# Fitting a minibinder to a winged helix-turn helix protein

The starting design was an 81-residue minibinder that laid its first and third helices against a winged helix-turn helix domain-containing protein from Oscillatoriophycideae. All structures and binding effects here were predicted rather than measured, and could be mistaken.

Target sequence: MPKQAFIAPHLSTEELKEKYRKAKDSVEARRWHFLWKVANGWTVKNSAIAVGISNSYGWKILKSYNGKGIEGVNNEKKERQEHSRGFIPLLNDEQFQKLTKVIKKKSPDGGLWTGPKVARWIEKETGRKKVWNQRGWDYLKKLKYSWQKPRPKHRKGDSIAG

Starting binder: SDDEIEELMNMLVMMAVISNLERFKAKFKEFLALFKKIKHEVDKEHKDFQKETMAELREYFKEFGDKEAEALFKEFEREIQ

Co-folded model of the target and the binder:
Amino acid sequence: MPKQAFIAPHLSTEELKEKYRKAKDSVEARRWHFLWKVANGWTVKNSAIAVGISNSYGWKILKSYNGKGIEGVNNEKKERQEHSRGFIPLLNDEQFQKLTKVIKKKSPDGGLWTGPKVARWIEKETGRKKVWNQRGWDYLKKLKYSWQKPRPKHRKGDSIAG
Amino acid sequence: SDDEIEELMNMLVMMAVISNLERFKAKFKEFLALFKKIKHEVDKEHKDFQKETMAELREYFKEFGDKEAEALFKEFEREIQ
Repeated sequence: MPKQAFIAPHLSTEELKEKYRKAKDSVEARRWHFLWKVANGWTVKNSAIAVGISNSYGWKILKSYNGKGIEGVNNEKKERQEHSRGFIPLLNDEQFQKLTKVIKKKSPDGGLWTGPKVARWIEKETGRKKVWNQRGWDYLKKLKYSWQKPRPKHRKGDSIAG
Repeated sequence: SDDEIEELMNMLVMMAVISNLERFKAKFKEFLALFKKIKHEVDKEHKDFQKETMAELREYFKEFGDKEAEALFKEFEREIQ
């Protein structure tokens, strides 16, 4: 027998209802209405029918909400690029906080933190076999790691391996 | 059945939030067992979503270098064809 669809506890059922009631945009209102019904125990199929969306699109909304919370529903442009790169993070919250503190100090060799150095730190911290250097650069960017000099103009194309 | 499609898709969205490799592999095996049973009932839109999600998960988990996980991804790719 199918269990209730997994809906991450970003918002309570009452908060989902309020998001639906207060939504200014009709598309967003429909997405909140759908999520509110799923939170009340409706199947994704029946919730999708009730709000007038396809079943597969309902699952897409739910996945986006589970991963991004409120920002996964509103589809505002401000976070779209970062979300696509970091959909499934390498670090949990505790590990991320630890990285935040670690990069405030010198790297192990006494120099500045770089993408490769962060990638190796993540491997050690999580037990991962291999972390691509770009993931390390992405974490430095996310943390707004600041070099006093030189000021990086664009590091997006800094591909060490090619 | 509709209930089985709901269960299959629920496993997929749960897999999308699992970060532990062993828990992920366990859920993936459950997903594959059901997928093989009902894949002829799954429409193109659901299959496209499944493919997109699995590609993202494969990218996430490839950093572990786990042979069993890669075999599961390859099995899914064969079965969804």

On binder helix 1, Glu6 and Asn10 hydrogen-bonded to the target's backbone and joined Met9 and Val13 around target Trp59. From helix 3, Phe49 reached the same tryptophan, while Glu56 formed a salt bridge with target Lys63. Each variant was built on and compared with the best design up to that point, called the parent sequence.

## Around target Lys63 and Trp59

The first variant was A16S/N20D. Binder Ala16 had rested against target Lys63, while Asn20, in a loop, had no regular partner. The mutant was predicted to bind more avidly than the starting design and became the parent sequence. The binder shifted, leaving Ser16 grazing Lys63 and bringing its Val13 against target Leu62. Better seating may explain the gain, though neither mutation was tested alone.

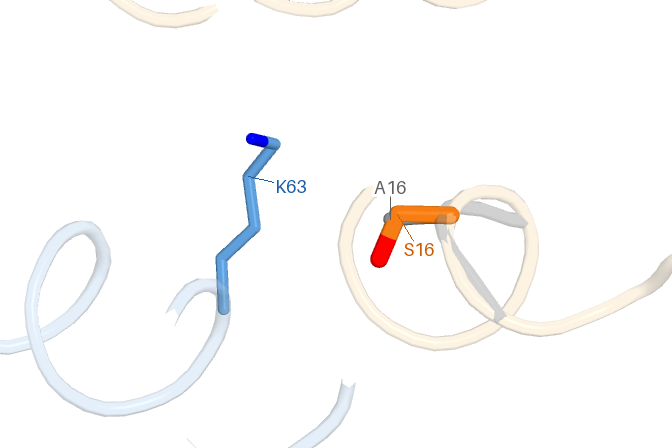
A16S beside target Lys63, with the old side chain in gray, the new one in orange and the target in blue. Dashes in these pictures mark polar contacts in a single prediction; only those that persist from model to model count as bonds in the text.

E52M/E56R changed binder Glu52, which had no lasting contact, and Glu56, the salt-bridge partner of target Lys63. Predicted binding went sharply downward. No reliable bound arrangement emerged. A likely cause was that arginine turned attraction to the lysine into repulsion, although Met52 may have contributed.

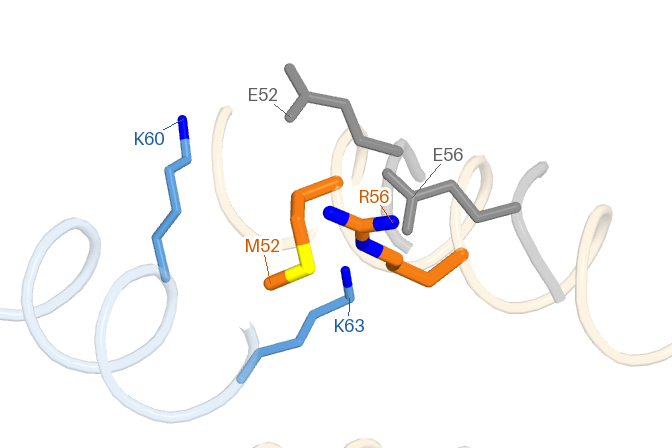
E52M/E56R overlaid on the parent's pose, with target Lys60 and Lys63.

V13A/R23Y shortened binder Val13, which lay against target Trp59 and Leu62, and replaced Arg23, a helix 2 residue with no steady partner. Introduced together, these mutations severely impaired modelled binding. Ala13 only brushed target Phe6, Trp59 and Asn66, and Tyr23 found no partner. In the shifted pose, binder Glu6 lost target Thr43 and binder Asn10 lost Trp59. Alanine was probably too small to fill the valine's space.

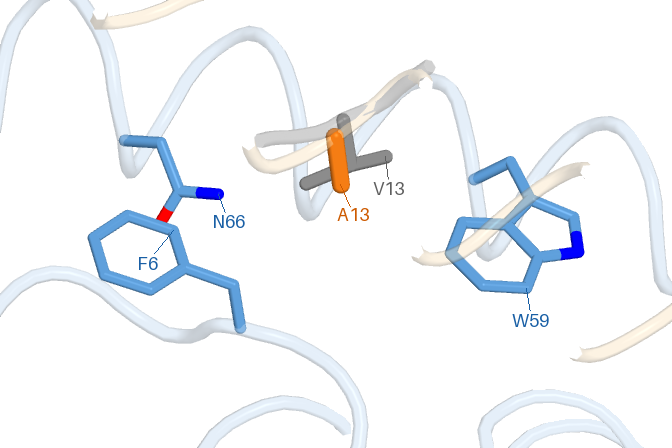
V13A with target Phe6, Trp59 and Asn66.

## The edge near target Ile88 and Arg135

S19P altered a serine in the loop after binder helix 1 that made no consistent target contact. The computed verdict was beneficial, and the proline was carried forward. Pro19 made only glancing contact with target Ile88. Because proline restricts the backbone, it may have helped by steadying the loop.

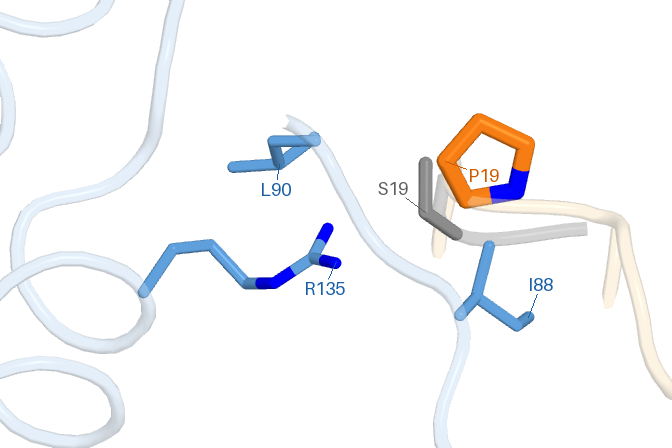
S19P with target Ile88, Leu90 and Arg135.

Y60K replaced a helix 3 tyrosine that, in the current parent sequence, hydrogen-bonded to the backbone of target Ile88 and leaned on target Arg135. This mutant was expected to bind less avidly. Lys60 of the binder kept neither contact, although the pose moved and binder Thr53 gained a hydrogen bond to target Lys63. A flexible, positive side chain was presumably a poor substitute for an aromatic ring beside an arginine.

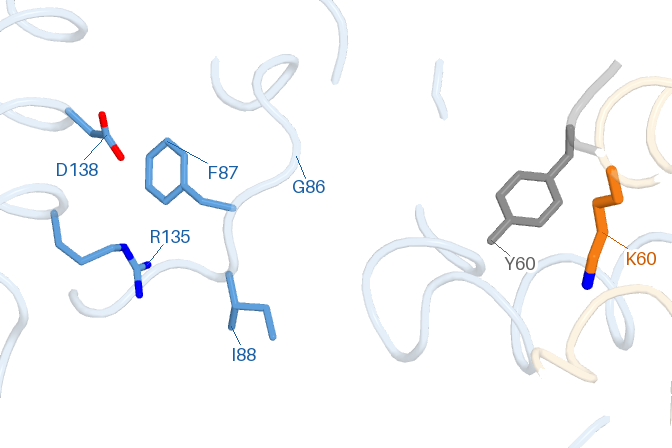
Y60K with target Gly86, Phe87, Ile88, Arg135 and Asp138.

Further along that helix came F61L/E63A. Binder Phe61 had just reached target Ile88, and binder Glu63 had no stable contact. The predicted direction for binding was downward. Neither new residue engaged the target, and the shifted binder added contacts from its Asp2 and Glu6 to target Lys45. These contacts did not readily explain the decline.

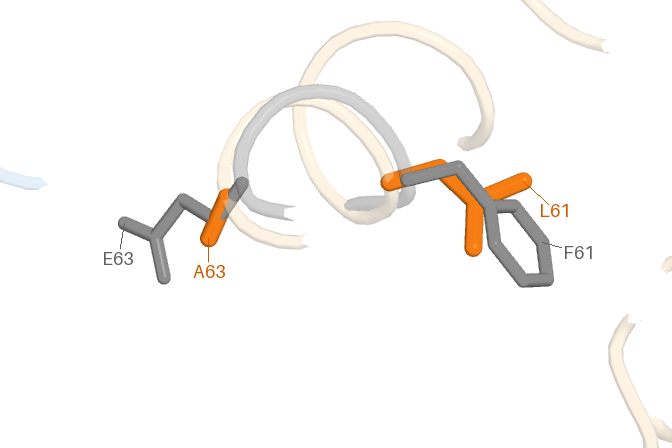
F61L/E63A, with no target residue near enough to be drawn.

F64E/K74D put acidic residues at two binder positions, in helices 3 and 4, that had lacked steady target contacts. The pair had essentially no effect on predicted binding and was not kept. The pose adjusted, with Glu64 skimming target Lys130 and Trp132, Asp74 staying free, and binder Asp2 meeting target Lys45. Such peripheral changes probably added too little to matter.

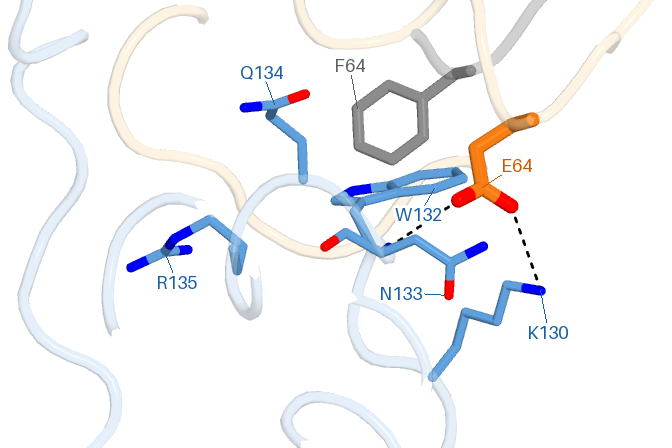
F64E with target Lys130, Trp132, Asn133, Gln134 and Arg135.

## Helix 1 and the target's backbone

In N10R/S16Y, both side chains grew. Binder Asn10 had sat against target Ala5 and Trp59 and hydrogen-bonded to the backbone of target Phe6, while binder Ser16 touched target Lys63. The prediction was strongly detrimental. Arg10 lost the hydrogen bond and lay against target Ala5 and Lys3, close to the latter's like charge. Tyr16 reached target Lys63 and Gly86, and as the binder moved, its Glu6 and Val13 gave up some packing. Trading a hydrogen bond for repulsion plausibly hurt, but the bulky tyrosine could share the blame.

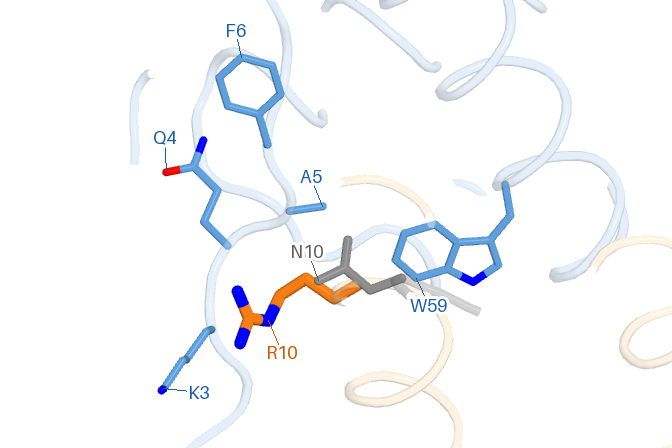
N10R with target Lys3, Gln4, Ala5, Phe6 and Trp59.

E6V/H46L made two polar binder positions hydrophobic. Glu6 had touched target Thr43, Val44 and Trp59 and hydrogen-bonded to the Val44 backbone, and His46 had lain against target Asn55 and Ser56. The mutant was predicted to bind less tightly than the parent sequence. Val6 kept only a faint touch on Trp59, and Leu46 kept only Ser56. The salt bridge from binder Asp2 to target Lys45 also disappeared. Valine's side chain cannot hydrogen-bond, which likely accounted for part of the loss.

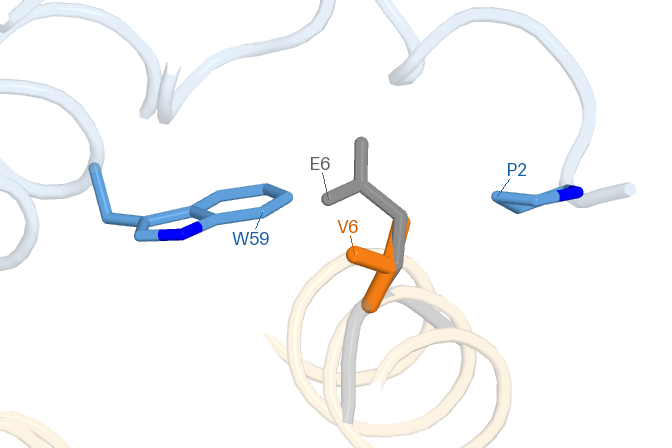
E6V with target Pro2 and Trp59.

M9K/P19G changed binder Met9, which rested on target Trp59, and Pro19, which grazed target Ile88. Computed binding fell steeply. The variant could not be placed on the target with confidence. A charge in a hydrophobic contact, a floppier loop, or both could have been responsible.

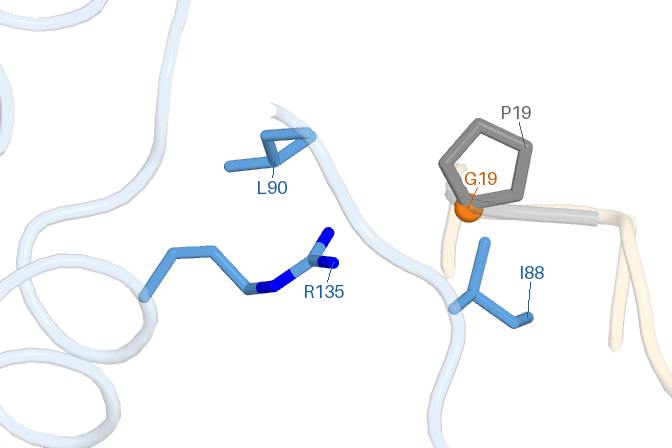
P19G overlaid on the parent's pose, with target Ile88, Leu90 and Arg135.

N10F changed only binder Asn10, the neighbour of target Ala5 and Trp59 that bonded to the Phe6 backbone. On its own, this mutation greatly impaired predicted binding. Phe10 settled against Phe6 and Trp59 without the hydrogen bond. Binder Glu6 traded its packing against target Thr43 and Val44 for contacts with Lys45 and Asn55, and binder Val17 lost target Asn66. The site appeared to need a small polar group more than an aromatic surface.

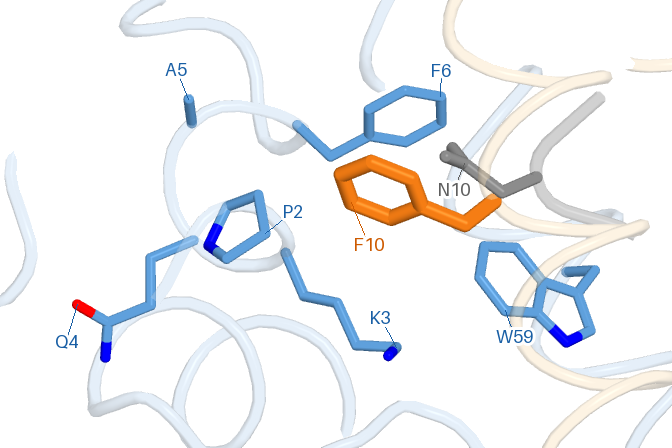
N10F with target Pro2 through Phe6, and Trp59.

## Across the face of helices 1 and 3

F49Q/F64E removed two rings from binder helix 3. Phe49 had spanned target Trp59, Lys60 and Lys63, whereas Phe64 had no regular partner. The modelled verdict was heavily detrimental. Gln49 held only Lys60, Glu64 brushed target Lys156, and the shifted binder lost packing at its Glu6 and Ser16. Since F64E had been tolerated alongside K74D, losing the Phe49 ring was the likelier cause.

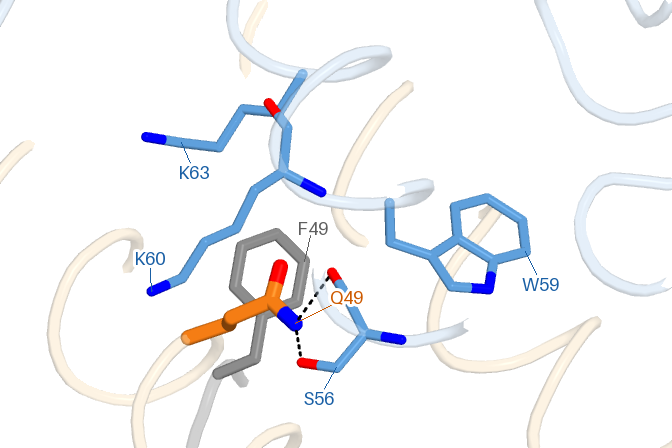
F49Q with target Ser56, Trp59, Lys60 and Lys63.

V17I/E56I enlarged binder Val17, which touched target Phe6 and Asn66, and replaced the glutamate paired with target Lys63. The mutant was expected to bind far less avidly than the parent sequence. No dependable pose was found. The missing salt bridge was again a suspect, though crowding by Ile17 could not be excluded.

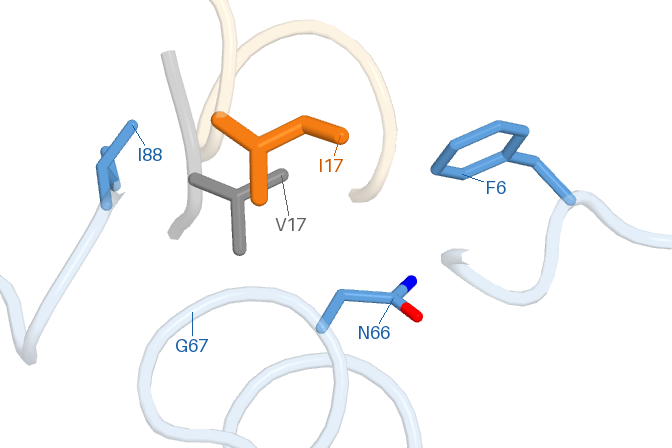
V17I with target Phe6, Asn66, Gly67 and Ile88.

E56K/E63R reversed two binder charges, one at the salt bridge to target Lys63 and one at a position with no steady contact. The computed direction was sharply downward for binding. The pose moved, with Lys56 near the like charge of target Lys63 and binder Arg63 unengaged. Together with the arginine and isoleucine variants, this suggested that position 56 needed its negative charge, although each carried a second mutation.

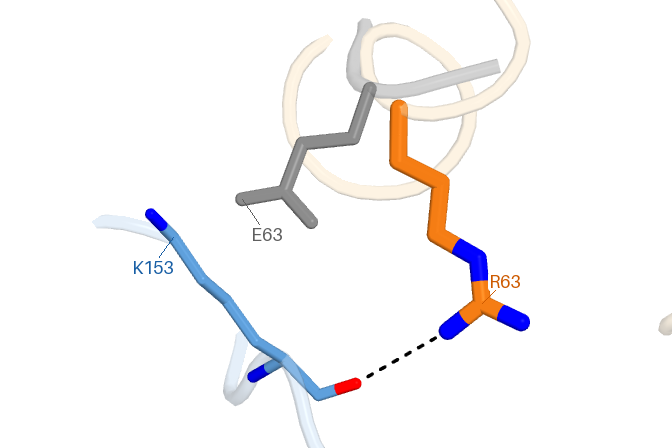
E63R with target Lys153.

N10I/F64R replaced binder Asn10, with its hydrogen bond to target Phe6, and the unengaged binder Phe64. These mutations badly impaired modelled binding. Ile10 touched target Lys3, Ala5 and Trp59, Arg64 found no partner, and binder Glu6 and Ser16 lost packing as the pose shifted. Like arginine and phenylalanine, isoleucine gave up the backbone hydrogen bond, the simplest shared explanation.

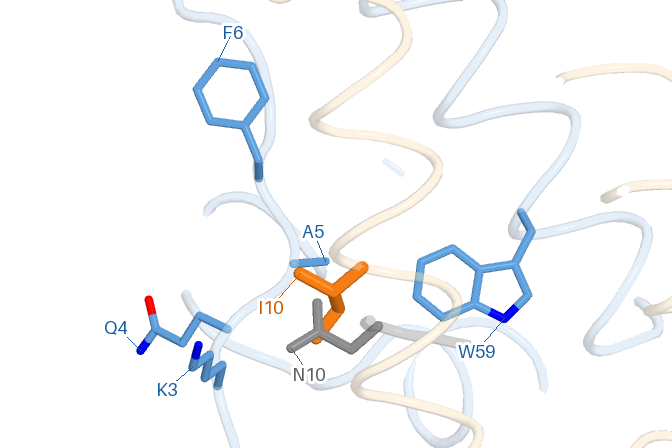
N10I with target Lys3, Gln4, Ala5, Phe6 and Trp59.

R23K/H46N changed binder Arg23, which had no lasting contact, and His46, which lay against target Asn55 and Ser56. The predicted verdict was beneficial, and both mutations were kept. Asn46 stayed against Ser56 and formed a hydrogen bond to Asn55, while Lys23 remained free. That bond was a plausible source of the gain, but the two mutations were never separated.

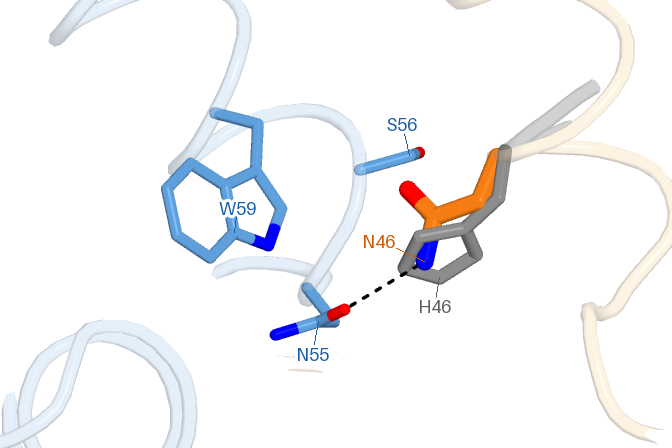
H46N with target Asn55, Ser56 and Trp59.

## The whole interface

The best design carried A16S/S19P/N20D/R23K/H46N. It was predicted to bind far better than the starting design, with a confidently modelled interface that included binder Leu57 against target Ile88 and binder Tyr60 against target Ile88 and Arg135.

Final binder: SDDEIEELMNMLVMMSVIPDLEKFKAKFKEFLALFKKIKHEVDKENKDFQKETMAELREYFKEFGDKEAEALFKEFEREIQ

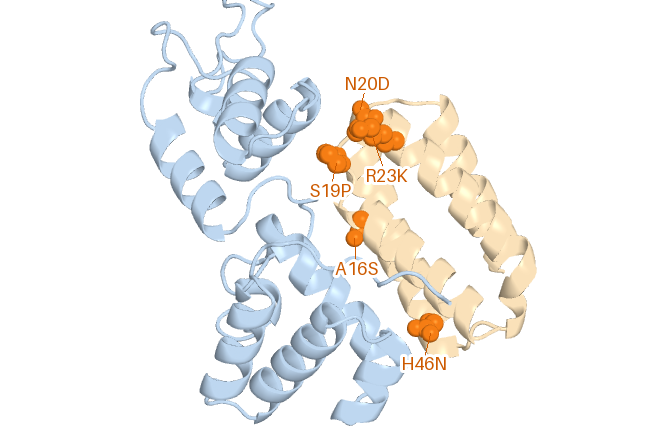
The final complex, with the target in pale blue, the binder in pale orange and the side chains that differ from the start as orange spheres.

The predictions favored hydrophobic cover for target Trp59, supplied by binder Met9, Val13 and Phe49, with Met14 and Val17 against target Phe6. Around that patch they favored well-placed polar groups on the binder: Asn10 and Glu6 for the target's backbone, Glu56 for target Lys63, and probably Asn46 for target Asn55. At the edge, single mutations supported proline at binder position 19 and tyrosine at 60.

They disfavored larger or hydrophobic replacements for Asn10, and lysine in place of Tyr60. With less certainty, because the mutations came in pairs, they also argued against shrinking Val13, making position 9 or 49 charged or polar, and removing the negative charge at position 6 or 56.